Student: How can an antibody grip a surface where greasy helix side chains lie among polar groups and exposed loop backbone? The target is a VapC family toxin from a type II toxin-antitoxin system of Actinomycetes.

Target sequence: MSLYLDTSALAKLVVAEDESEALREWLAARPDSPRITNVVGVVELHRFAARVSQAAVGAAVQVSNRIDKLELTPASLARAAMLPPPAAPTLDAMHIASASELTDLEALVTYDVRMISAATGYGLPVASPGQR

Starting antibody Fv: VH: EVQLVQSGAEVKKPGESLKISCKGSGYDFGDGSLGWVRQMPGKGLEWMGIIIPFFSTTRYSPSFQGQVTISADKSITTAYLQWSSLKASDTAMYYCARPVRSGDIVRLHWGQGTLVTVSS VL: DIVMTQTPLSSPVTLGQPASISCRSSQSLVINERHIQLYWLQQRPGQPPRLLIYEASNRASGVPDRFSGSGAGTDFTLKISRVEAEDVGVYYCMQTLARPHTFGGGTKVEIK

Modelled complex:
């Protein structure tokens, strides 16, 4: 069973935010569940960290090194491009497509309200530890 | 608008194969997911599994894994539930259902049901 | 699997009187305050189920305001403020937090 983390979840591992402690505890309770994102999630994370501080960039490197990264093949990019509805943000569609390819998904971990709604609409299991 | 129309009632014998259908209309069939629900005579509802037609990915309840096949054909906006060898215990009403989320609003559309009777 | 325990099994009520149905899950159904993966369904005799309440407390489109849902965490309640003849049927709670999705055992509401 695997855990797919989008950029909003990864960001909480890079900088301290209200939900960061709850997320770390939730992940620590699941030591045998692989942590997965896609290559877009890594790019988004590093761009976020660069806007915060050099210390955040260092943390983003450490987080990225400990997470498995799904490639975006031409087929997976085509699926993301075609994913309904057309109004869905491009990066959200890429994360949903990647998470949907996992046959053993335990949870899509996200804090983005639009991602939560879209993912639950596709019947994906969703977690947002500590989110009110 | 959104309609899920299921195939008609079936009377079968044990050991026979069966494929029942759920045709969707009034929406983008690749949007979201479609589930199958069993209701045995006089009993409650049981979730059998789900398909995400856009990805052709399926997930089964453990009770139904290996017992049925869920599939879809996007070109004719139709989902299927299939048995390779029916048992008398498969006698039940079968529903397809589609959850839809539009912003904060959730709808759940149901097919009319397909009664499957399996008897000697 | 998340076990959904529903009480009572049968709720005979006098027309115009309230009915209350309880559902308990074996674990929390909360993603966040706005995303509680608990649903209430109504199945009238001879009909497919229909959605009454989504995410614990939101009435679905076309559902009369005499139906209300409440609860958090693991304890949820469906209330019918004044039961009408058309409310006869079986009511189910359903969780969609984890796979497999699971239902409560149902509560039959009938007029006595």
């Amino acid at each position: 069973m695997s855990l797919y983390l989008d950029t909003s979840a990864l960001a909480k591992l890079v900088v301290a935010e209200d939900e960061s402690e709850a997320l770390r505890e939730w992940l620590a309770a699941r030591p045998d569940s692989p942590r997965i994102t896609n290559v877009v999630g890594v790019v988004e994370l590093h761009r976020f960290a660069a806007r915060v501080s050099q210390a955040a960039v260092g943390a983003a490197v450490q987080v990225s090194n400990r997470i498995d990264k799904l490639e975006l093949t031409p087929a997976s990019l085509a699926r993301a491009a075609m994913l309904p509805p057309p109004a869905a943000p491009t990066l959200d569609a890429m994360h949903i497509a990647s998470a949907s390819e996992l046959t053993d998904l335990e949870a899509l971990v996200t804090y983005d309200v639009r991602m939560i709604s879209a993912a639950t609409g596709y019947g994906l299991p969703v977690a947002s530890p500590g989110q009110r | 608008e959104v309609q899920l129309v299921q195939s008609g009632a079936e009377v079968k014998k044990p050991g026979e194969s069966l494929k029942i259908s759920c045709k969707g209309s009034g929406y983008d069939f690749g949007d979201g997911s479609l589930g199958w629900v069993r209701q045995m005579p006089g009993k409650g509802l049981e979730w059998m599994g789900i398909i995400i037609p856009f990805f052709s990915t399926t997930r089964y309840s453990p009770s139904f894994q290996g017992q049925v096949t869920i599939s879809a054909d996007k070109s004719i906006t139709t989902a299927y539930l299939q048995w390779s060898s029916l048992k008398a215990s498969d006698t039940a009403m079968y529903y397809c259902a589609r959850p839809v989320r539009s912003g904060d609003i959730v709808r759940l559309h149901w097919g009319q049901g397909t009664l499957v009777t399996v008897s000697s | 699997d998340i076990v959904m325990t529903q009480t009572p099994l049968s709720s005979p009520v006098t027309l115009g009187q309230p009915a209350s149905i309880s559902c308990r899950s074996s674990q929390s159904l909360v993603i966040n305050e706005r995303h509680i993966q608990l649903y209430w369904l109504q199945q009238r005799p001879g009909q497919p189920p229909r959605l009454l309440i989504y995410e614990a407390s939101n009435r679905a489109s076309g559902v009369p305001d005499r139906f209300s849902g409440s609860g958090a965490g693991t304890d949820f309640t469906l209330k019918i403020s004044r039961v009408e003849a058309e409310d006869v049927g079986v009511y189910y709670c359903m969780q969609t937090l984890a796979r497999p999705h699971t239902f409560g055992g149902g509560t039959k509401v009938e007029i006595k």

Tutor: It has to cover nonpolar patches while giving any polar atoms it buries a hydrogen-bond partner. All structures and binding changes here are computed predictions, not measurements. Numbering runs sequentially along each chain, and residues labelled heavy-chain or light-chain belong to the antibody.

Student: What does heavy-chain Arg107→Lys do to the starting design?

Tutor: Predicted binding is essentially unchanged. Both side chains are positive, and neither makes lasting contact with the target. The starting sequence remains the working design, the one on which the next trial builds.

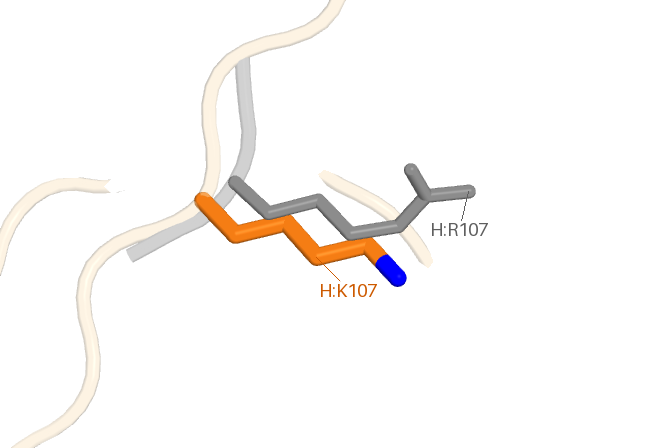
Heavy-chain Arg107→Lys, with the old side chain gray and the new one orange; target residues, blue in close-ups, are too distant to appear here. Each close-up shows one of several predicted models, with close polar atoms joined by dashes; the description keeps to bonds found in a majority of the models.

Student: And heavy-chain Phe54→His?

Tutor: This variant is predicted to bind more tightly. In CDR-H2, phenylalanine lies against target Arg79, Met82, Leu83 and Pro84. Histidine keeps a flat ring against the last three and hydrogen-bonds to the backbone of Arg79. That bond, which phenylalanine's ring cannot offer, plausibly explains the gain. The mutation joins the working design.

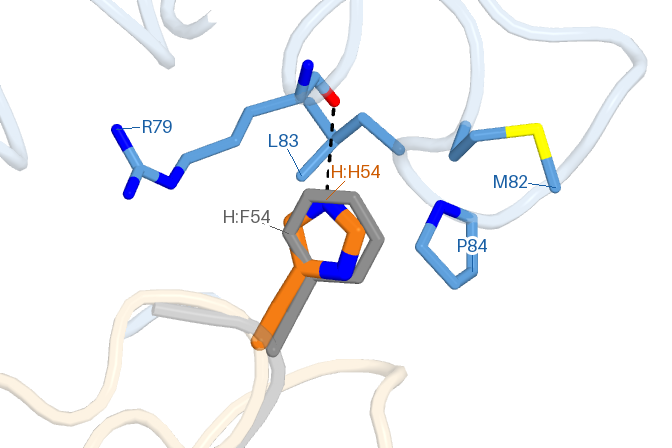
Heavy-chain Phe54→His beside target Arg79, Met82, Leu83 and Pro84.

Student: What about light-chain His35→Ile?

Tutor: Predicted binding is sharply reduced. This CDR-L1 histidine rests against target Ile116, which might seem a good neighbour for another isoleucine. But the variant cannot be placed reliably on the target, so the cause is uncertain. The ring's shape or polarity may matter, and histidine stays.

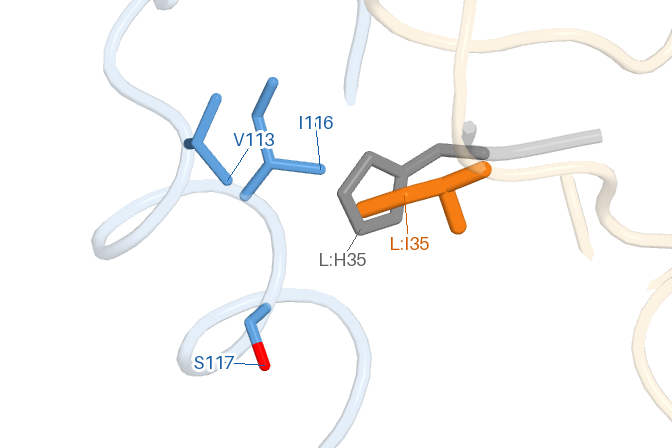
Light-chain His35→Ile near target Val113, Ile116 and Ser117.

Student: How does heavy-chain Asp31→Gly fare?

Tutor: It is predicted to weaken binding. The CDR-H1 aspartate leans on target Pro84, whereas glycine only grazes Pro84 and Tyr122. Removing the side chain probably costs contact and may loosen the loop, so aspartate is kept.

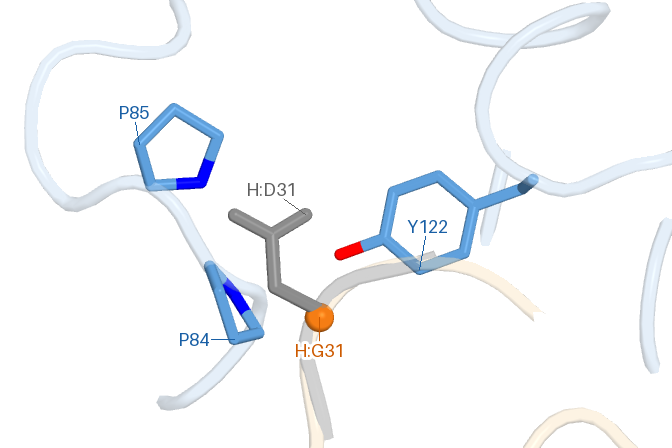
Heavy-chain Asp31→Gly with target Pro84, Pro85 and Tyr122.

Student: What happens with heavy-chain Thr57→Trp + light-chain Ile31→Tyr?

Tutor: The pair is predicted to bind far more weakly and is dropped. Beforehand, the threonine just brushes target Ser100, while the isoleucine sits against the nonpolar target residues Ile116 and Val126. Larger rings could crowd the interface, but there is no dependable bound structure, and neither mutation can be blamed alone.

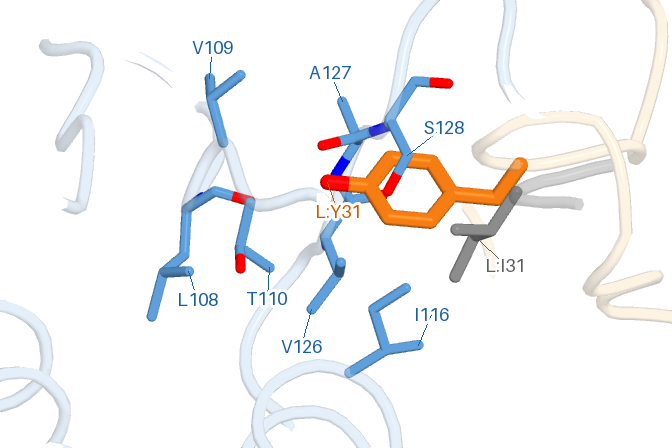
Light-chain Ile31→Tyr, overlaid on the earlier design's pose, near target Leu108, Ile116, Val126 and Ser128.

Student: And light-chain Leu97→Val + Arg99→Tyr, both in CDR-L3?

Tutor: Predicted binding is improved, and both enter the working design. Local contacts hardly explain why. Valine, like leucine, only skims target Pro125 and Val126. Tyrosine, like arginine, lies against target Pro125 and hydrogen-bonds to the Gly123 backbone.

Elsewhere, heavy-chain Ser33 gains a hydrogen bond to the target Tyr122 backbone, and heavy-chain Phe55 and Thr57 reach target Glu101, while heavy-chain Asp28 leaves target Pro84. The pair may shift how the whole antibody sits.

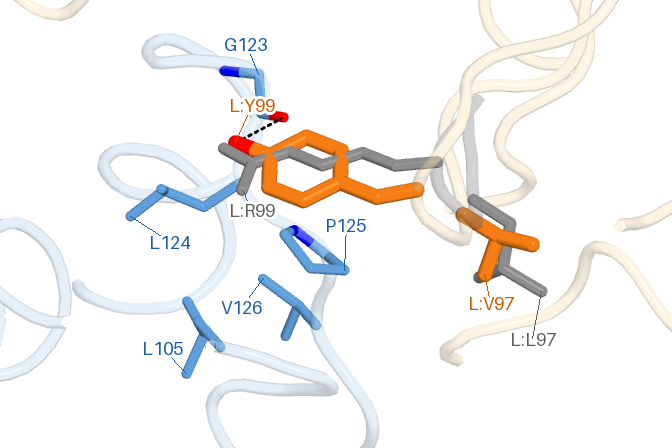
Light-chain Leu97→Val + Arg99→Tyr by target Leu105, Gly123, Leu124, Pro125 and Val126.

Student: What does heavy-chain Arg101→Gln do in CDR-H3?

Tutor: It leaves predicted binding about the same. Arginine touches target Ser117 and hydrogen-bonds to its backbone; glutamine bonds to target Thr120 instead. Meanwhile, heavy-chain Ser33 and light-chain His101 lose their bonds to the target backbone, and light-chain Gln37 loses contact with Thr120. The rearrangement brings no net benefit, so arginine remains.

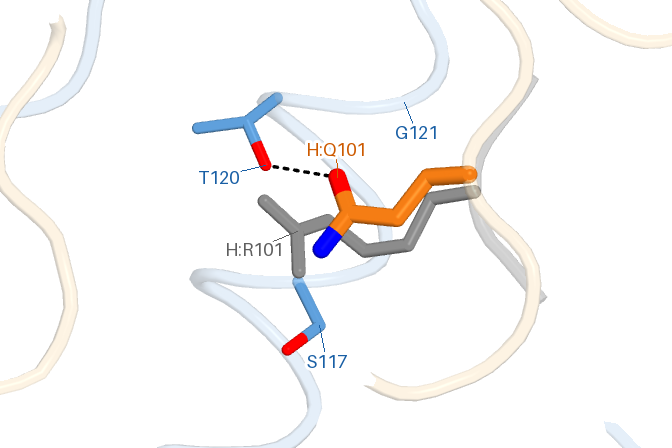
Heavy-chain Arg101→Gln alongside target Ser117, Thr120 and Gly121.

Student: How about light-chain Asn32→Tyr?

Tutor: Predicted binding is greatly reduced. Asparagine hydrogen-bonds to target Gln131. Tyrosine spreads across target Val113, Ile116, Gln131 and Arg132, but lacks that bond. The backbone pairing between light-chain Glu33 and target Arg132 also disappears, as do bonds from heavy-chain Arg101 and light-chain His101 to the target backbone. Broader contact apparently cannot repay the lost hydrogen bonds, and asparagine is retained.

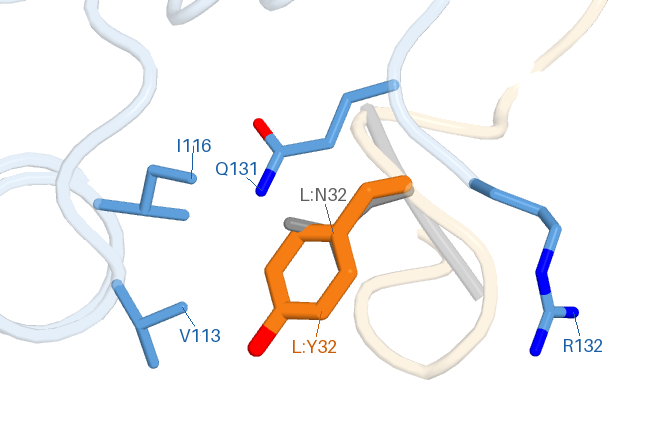
Light-chain Asn32→Tyr among target Val113, Ile116, Gln131 and Arg132.

Student: And light-chain Asn32→Trp + Glu33→Trp?

Tutor: This variant is predicted to bind much more weakly and is set aside. The original residues hold target Gln131 and Arg132 through hydrogen bonds and close contact. Adjacent tryptophans may be too bulky for that arrangement, although the modelled complex is too uncertain to show their contacts or separate their effects.

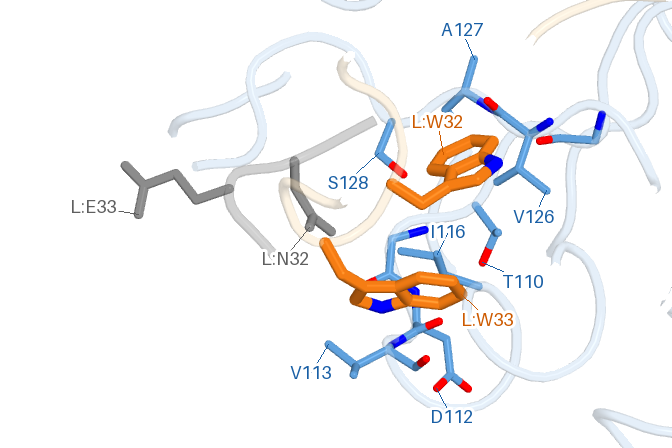
Light-chain Asn32→Trp + Glu33→Trp, overlaid on the earlier design's pose, near target Tyr111, Val113, Ile116, Val126 and Ser128.

Student: What comes of heavy-chain Pro99→Phe?

Tutor: It is predicted to strengthen binding. This CDR-H3 proline scarcely reaches target Gly121, while phenylalanine covers Gly121 and Gly123. Glycines leave their backbone exposed, which plausibly suits a flat ring.

Heavy-chain Ile52 also gains contact with target Leu124, and heavy-chain Phe55 trades target Glu101 for Tyr122. Heavy-chain Asp31 slips from target Pro84, and heavy-chain Arg101 loses its bond to target Ser117. Phenylalanine is carried forward.

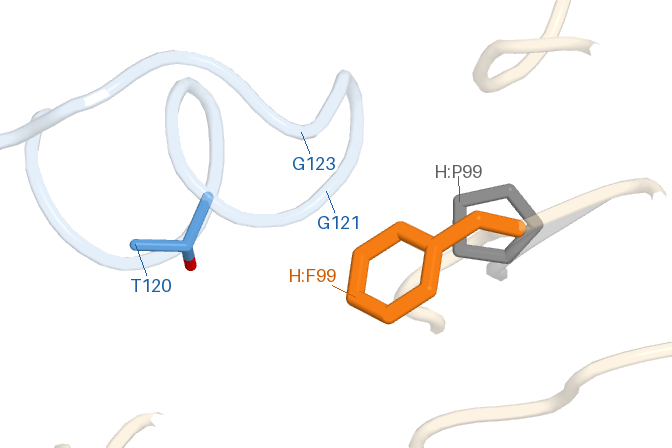
Heavy-chain Pro99→Phe next to target Thr120, Gly121 and Gly123.

Student: What about heavy-chain Gly32→Asn + Ile52→Leu?

Tutor: Together they are predicted to weaken binding severely, and neither is kept. The glycine lightly touches target Gly121 and Tyr122, and the isoleucine nestles against target Tyr122 and Leu124. Adding a side chain at one position or moving a branch at the other could disturb that fit. Without a trustworthy placement for the variant, both explanations are guesses.

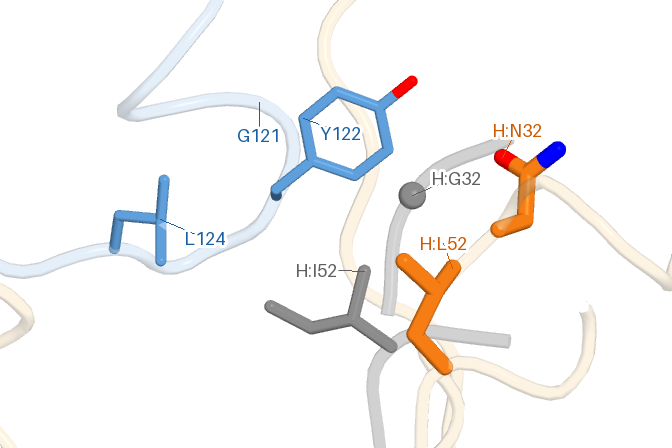
Heavy-chain Gly32→Asn + Ile52→Leu, overlaid on the earlier design's pose, with target Gly121, Tyr122 and Leu124.

Student: How does heavy-chain Arg59→Met turn out?

Tutor: Predicted binding is reduced. The CDR-H2 arginine lies along target Met1 and Asp104 and hydrogen-bonds to the Leu105 backbone. Methionine contacts target Thr103 instead and cannot donate such a bond, which may explain the loss. Heavy-chain Thr57 picks up target Ser100 and Thr103, but heavy-chain Phe55 leaves target Tyr122. Arginine stays.

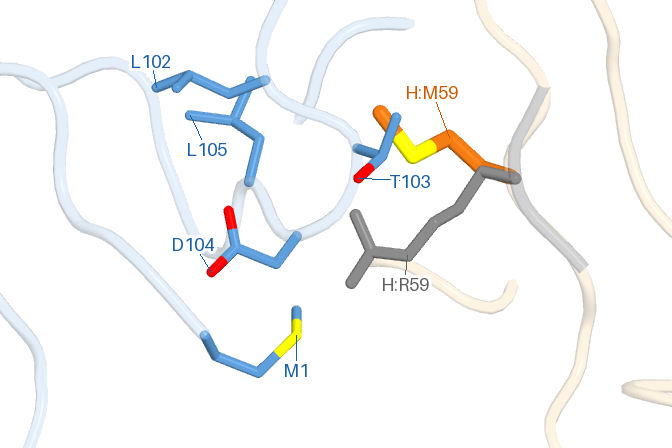
Heavy-chain Arg59→Met near target Met1, Thr103, Asp104 and Leu105.

Student: And heavy-chain Gly30→Ala + Arg59→Gly?

Tutor: Predicted binding is reduced by a large margin, so the pair is discarded. Alanine, like the glycine before it, merely brushes target Tyr122. Glycine at heavy-chain position 59 keeps none of arginine's steady contacts. That loss is the likelier cause, given the methionine result, though this trial does not isolate it.

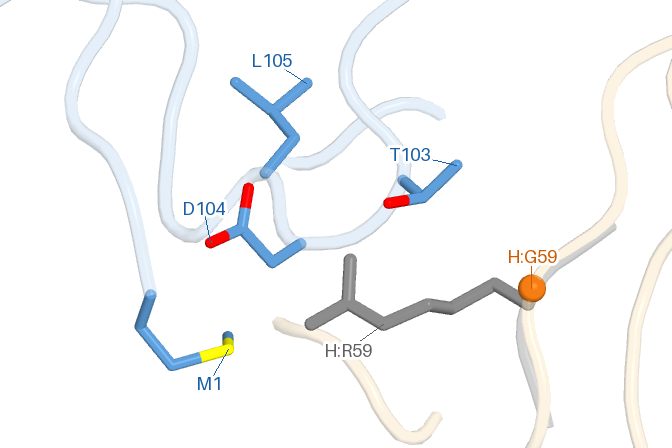
Heavy-chain Arg59→Gly with target Met1, Thr103, Asp104 and Leu105.

Student: What does heavy-chain Phe99→Gln do?

Tutor: Predicted binding holds roughly steady. The ring's contact with target Gly121 and Gly123 gives way to a hydrogen bond with the Thr120 backbone. Heavy-chain Asp31 regains target Pro84, while heavy-chain Phe55 loses target Tyr122. Reaching this stretch of backbone may therefore matter more than being aromatic. The working design keeps phenylalanine.

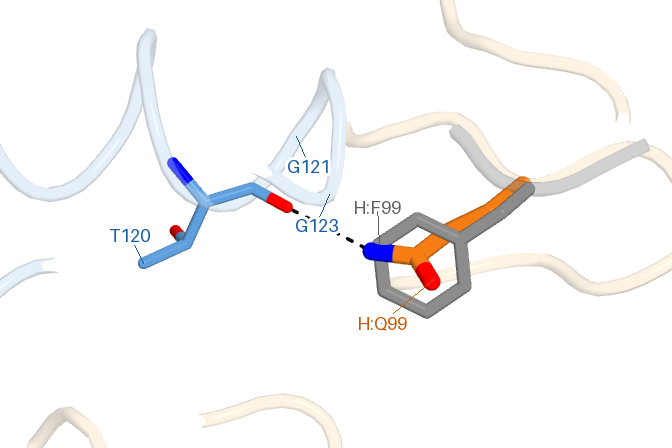
Heavy-chain Phe99→Gln beside target Thr120, Gly121 and Gly123.

Student: How about heavy-chain Asp31→Met + light-chain Asn32→Leu?

Tutor: The combination is predicted to bind far more weakly and is not adopted. Methionine makes fuller contact with target Pro84 than aspartate now does, and leucine meets target Val113, Ile116 and Gln131. However, the hydrogen bond to Gln131 goes, along with those from light-chain Glu33 to target Arg132 and light-chain His35 to target Ser117. Heavy-chain Phe55 also parts from target Tyr122. The resemblance to light-chain Asn32→Tyr points toward the asparagine, without clearing the methionine.

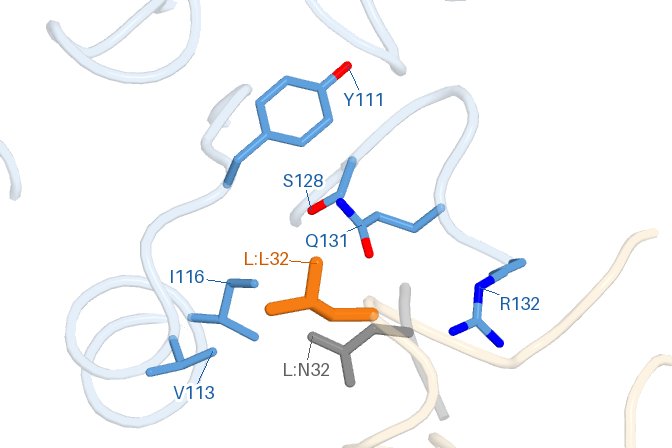
Light-chain Asn32→Leu among target Val113, Ile116, Gln131 and Arg132.

Student: What happens with heavy-chain Arg101→Gln + light-chain Tyr99→Arg?

Tutor: They are predicted to weaken binding, so both are left out. Glutamine keeps contact with target Ser117, adds a hydrogen bond to it and reaches Thr120. The restored light-chain arginine keeps target Pro125, adding Leu124 and a bond to the Gly123 backbone.

Farther away, heavy-chain Asp28 and Asp31 gain target Pro84, and heavy-chain Ser33 switches its bond from target Tyr122 to Gly121. Heavy-chain Ile52 and Phe55 lose target Leu124 and Tyr122, respectively, which may outweigh the gains. The glutamine's neutral result earlier hints that the tyrosine matters, but that comparison uses a different working design.

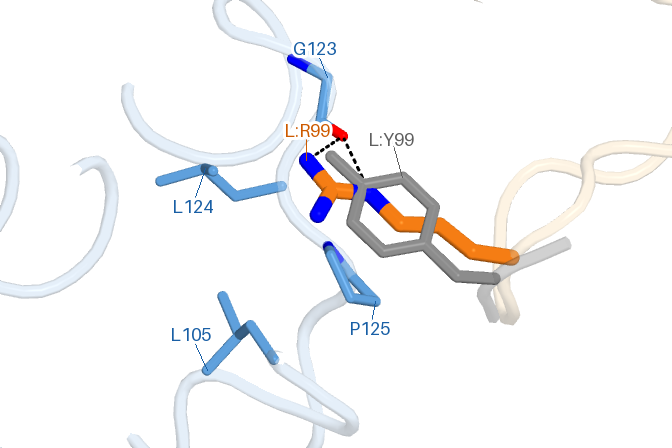
Light-chain Tyr99→Arg by target Leu105, Gly123, Leu124 and Pro125.

Student: And heavy-chain Gly30→Leu?

Tutor: There is little change in predicted binding. Both residues only graze target Tyr122, so the added nonpolar side chain seems to find nothing useful to cover. Glycine remains.

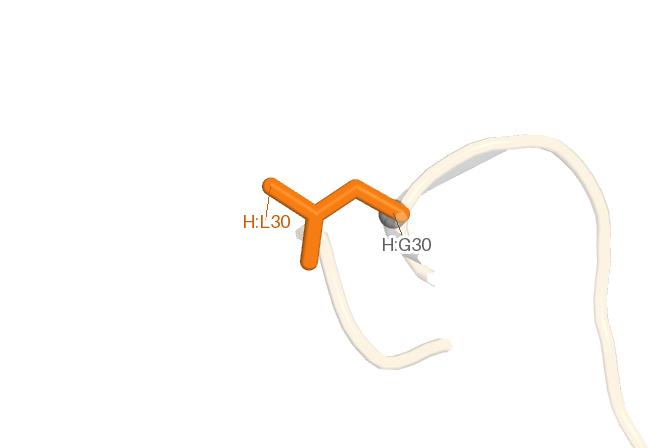
Heavy-chain Gly30→Leu, with no target residue near enough to be drawn.

Student: Which design comes out best overall?

Tutor: The one carrying heavy-chain Phe54→His + Pro99→Phe and light-chain Leu97→Val + Arg99→Tyr. It is predicted to bind far more tightly than the start, and its interface is modelled with confidence.

Final design: VH: EVQLVQSGAEVKKPGESLKISCKGSGYDFGDGSLGWVRQMPGKGLEWMGIIIPHFSTTRYSPSFQGQVTISADKSITTAYLQWSSLKASDTAMYYCARFVRSGDIVRLHWGQGTLVTVSS VL: DIVMTQTPLSSPVTLGQPASISCRSSQSLVINERHIQLYWLQQRPGQPPRLLIYEASNRASGVPDRFSGSGAGTDFTLKISRVEAEDVGVYYCMQTVAYPHTFGGGTKVEIK

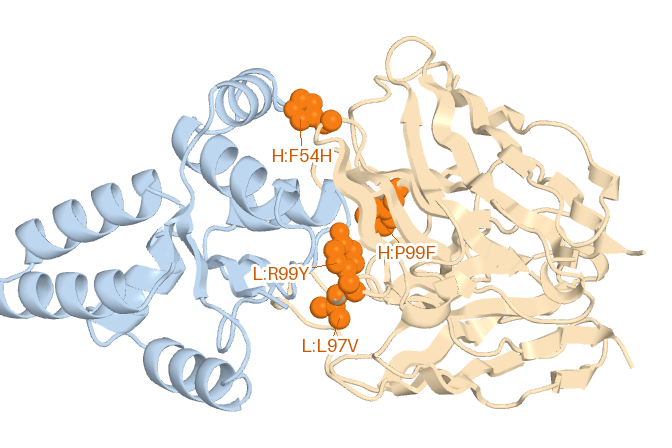
The whole final complex, with the target pale blue, the antibody pale orange and side chains that differ from the start as orange spheres.

Student: So what does this target want from a binder?

Tutor: The predictions favor close nonpolar contact combined with hydrogen bonds, many to the target's backbone. On the heavy chain, that means a polar ring at position 54 for target Arg79 to Leu83, arginine at 59 for target Asp104 and Leu105, and phenylalanine or glutamine at 99 to reach target Thr120 to Gly123. Heavy-chain Ile52 and Phe55 supply nonpolar contact around target Tyr122, though neither is tested alone.

On the light chain, they favor keeping Ile31 and His35 against target Ile116, and Tyr99, introduced with Val97, against target Pro125. They also favor small, polar light-chain Asn32 bonded to target Gln131, with the neighbouring backbone paired to target Arg132.

They disfavor bulky or greasy replacements for that asparagine, and cutting contacting side chains back to glycine. Extra contact appears to be a poor trade when it breaks the hydrogen bonds along CDR-L1.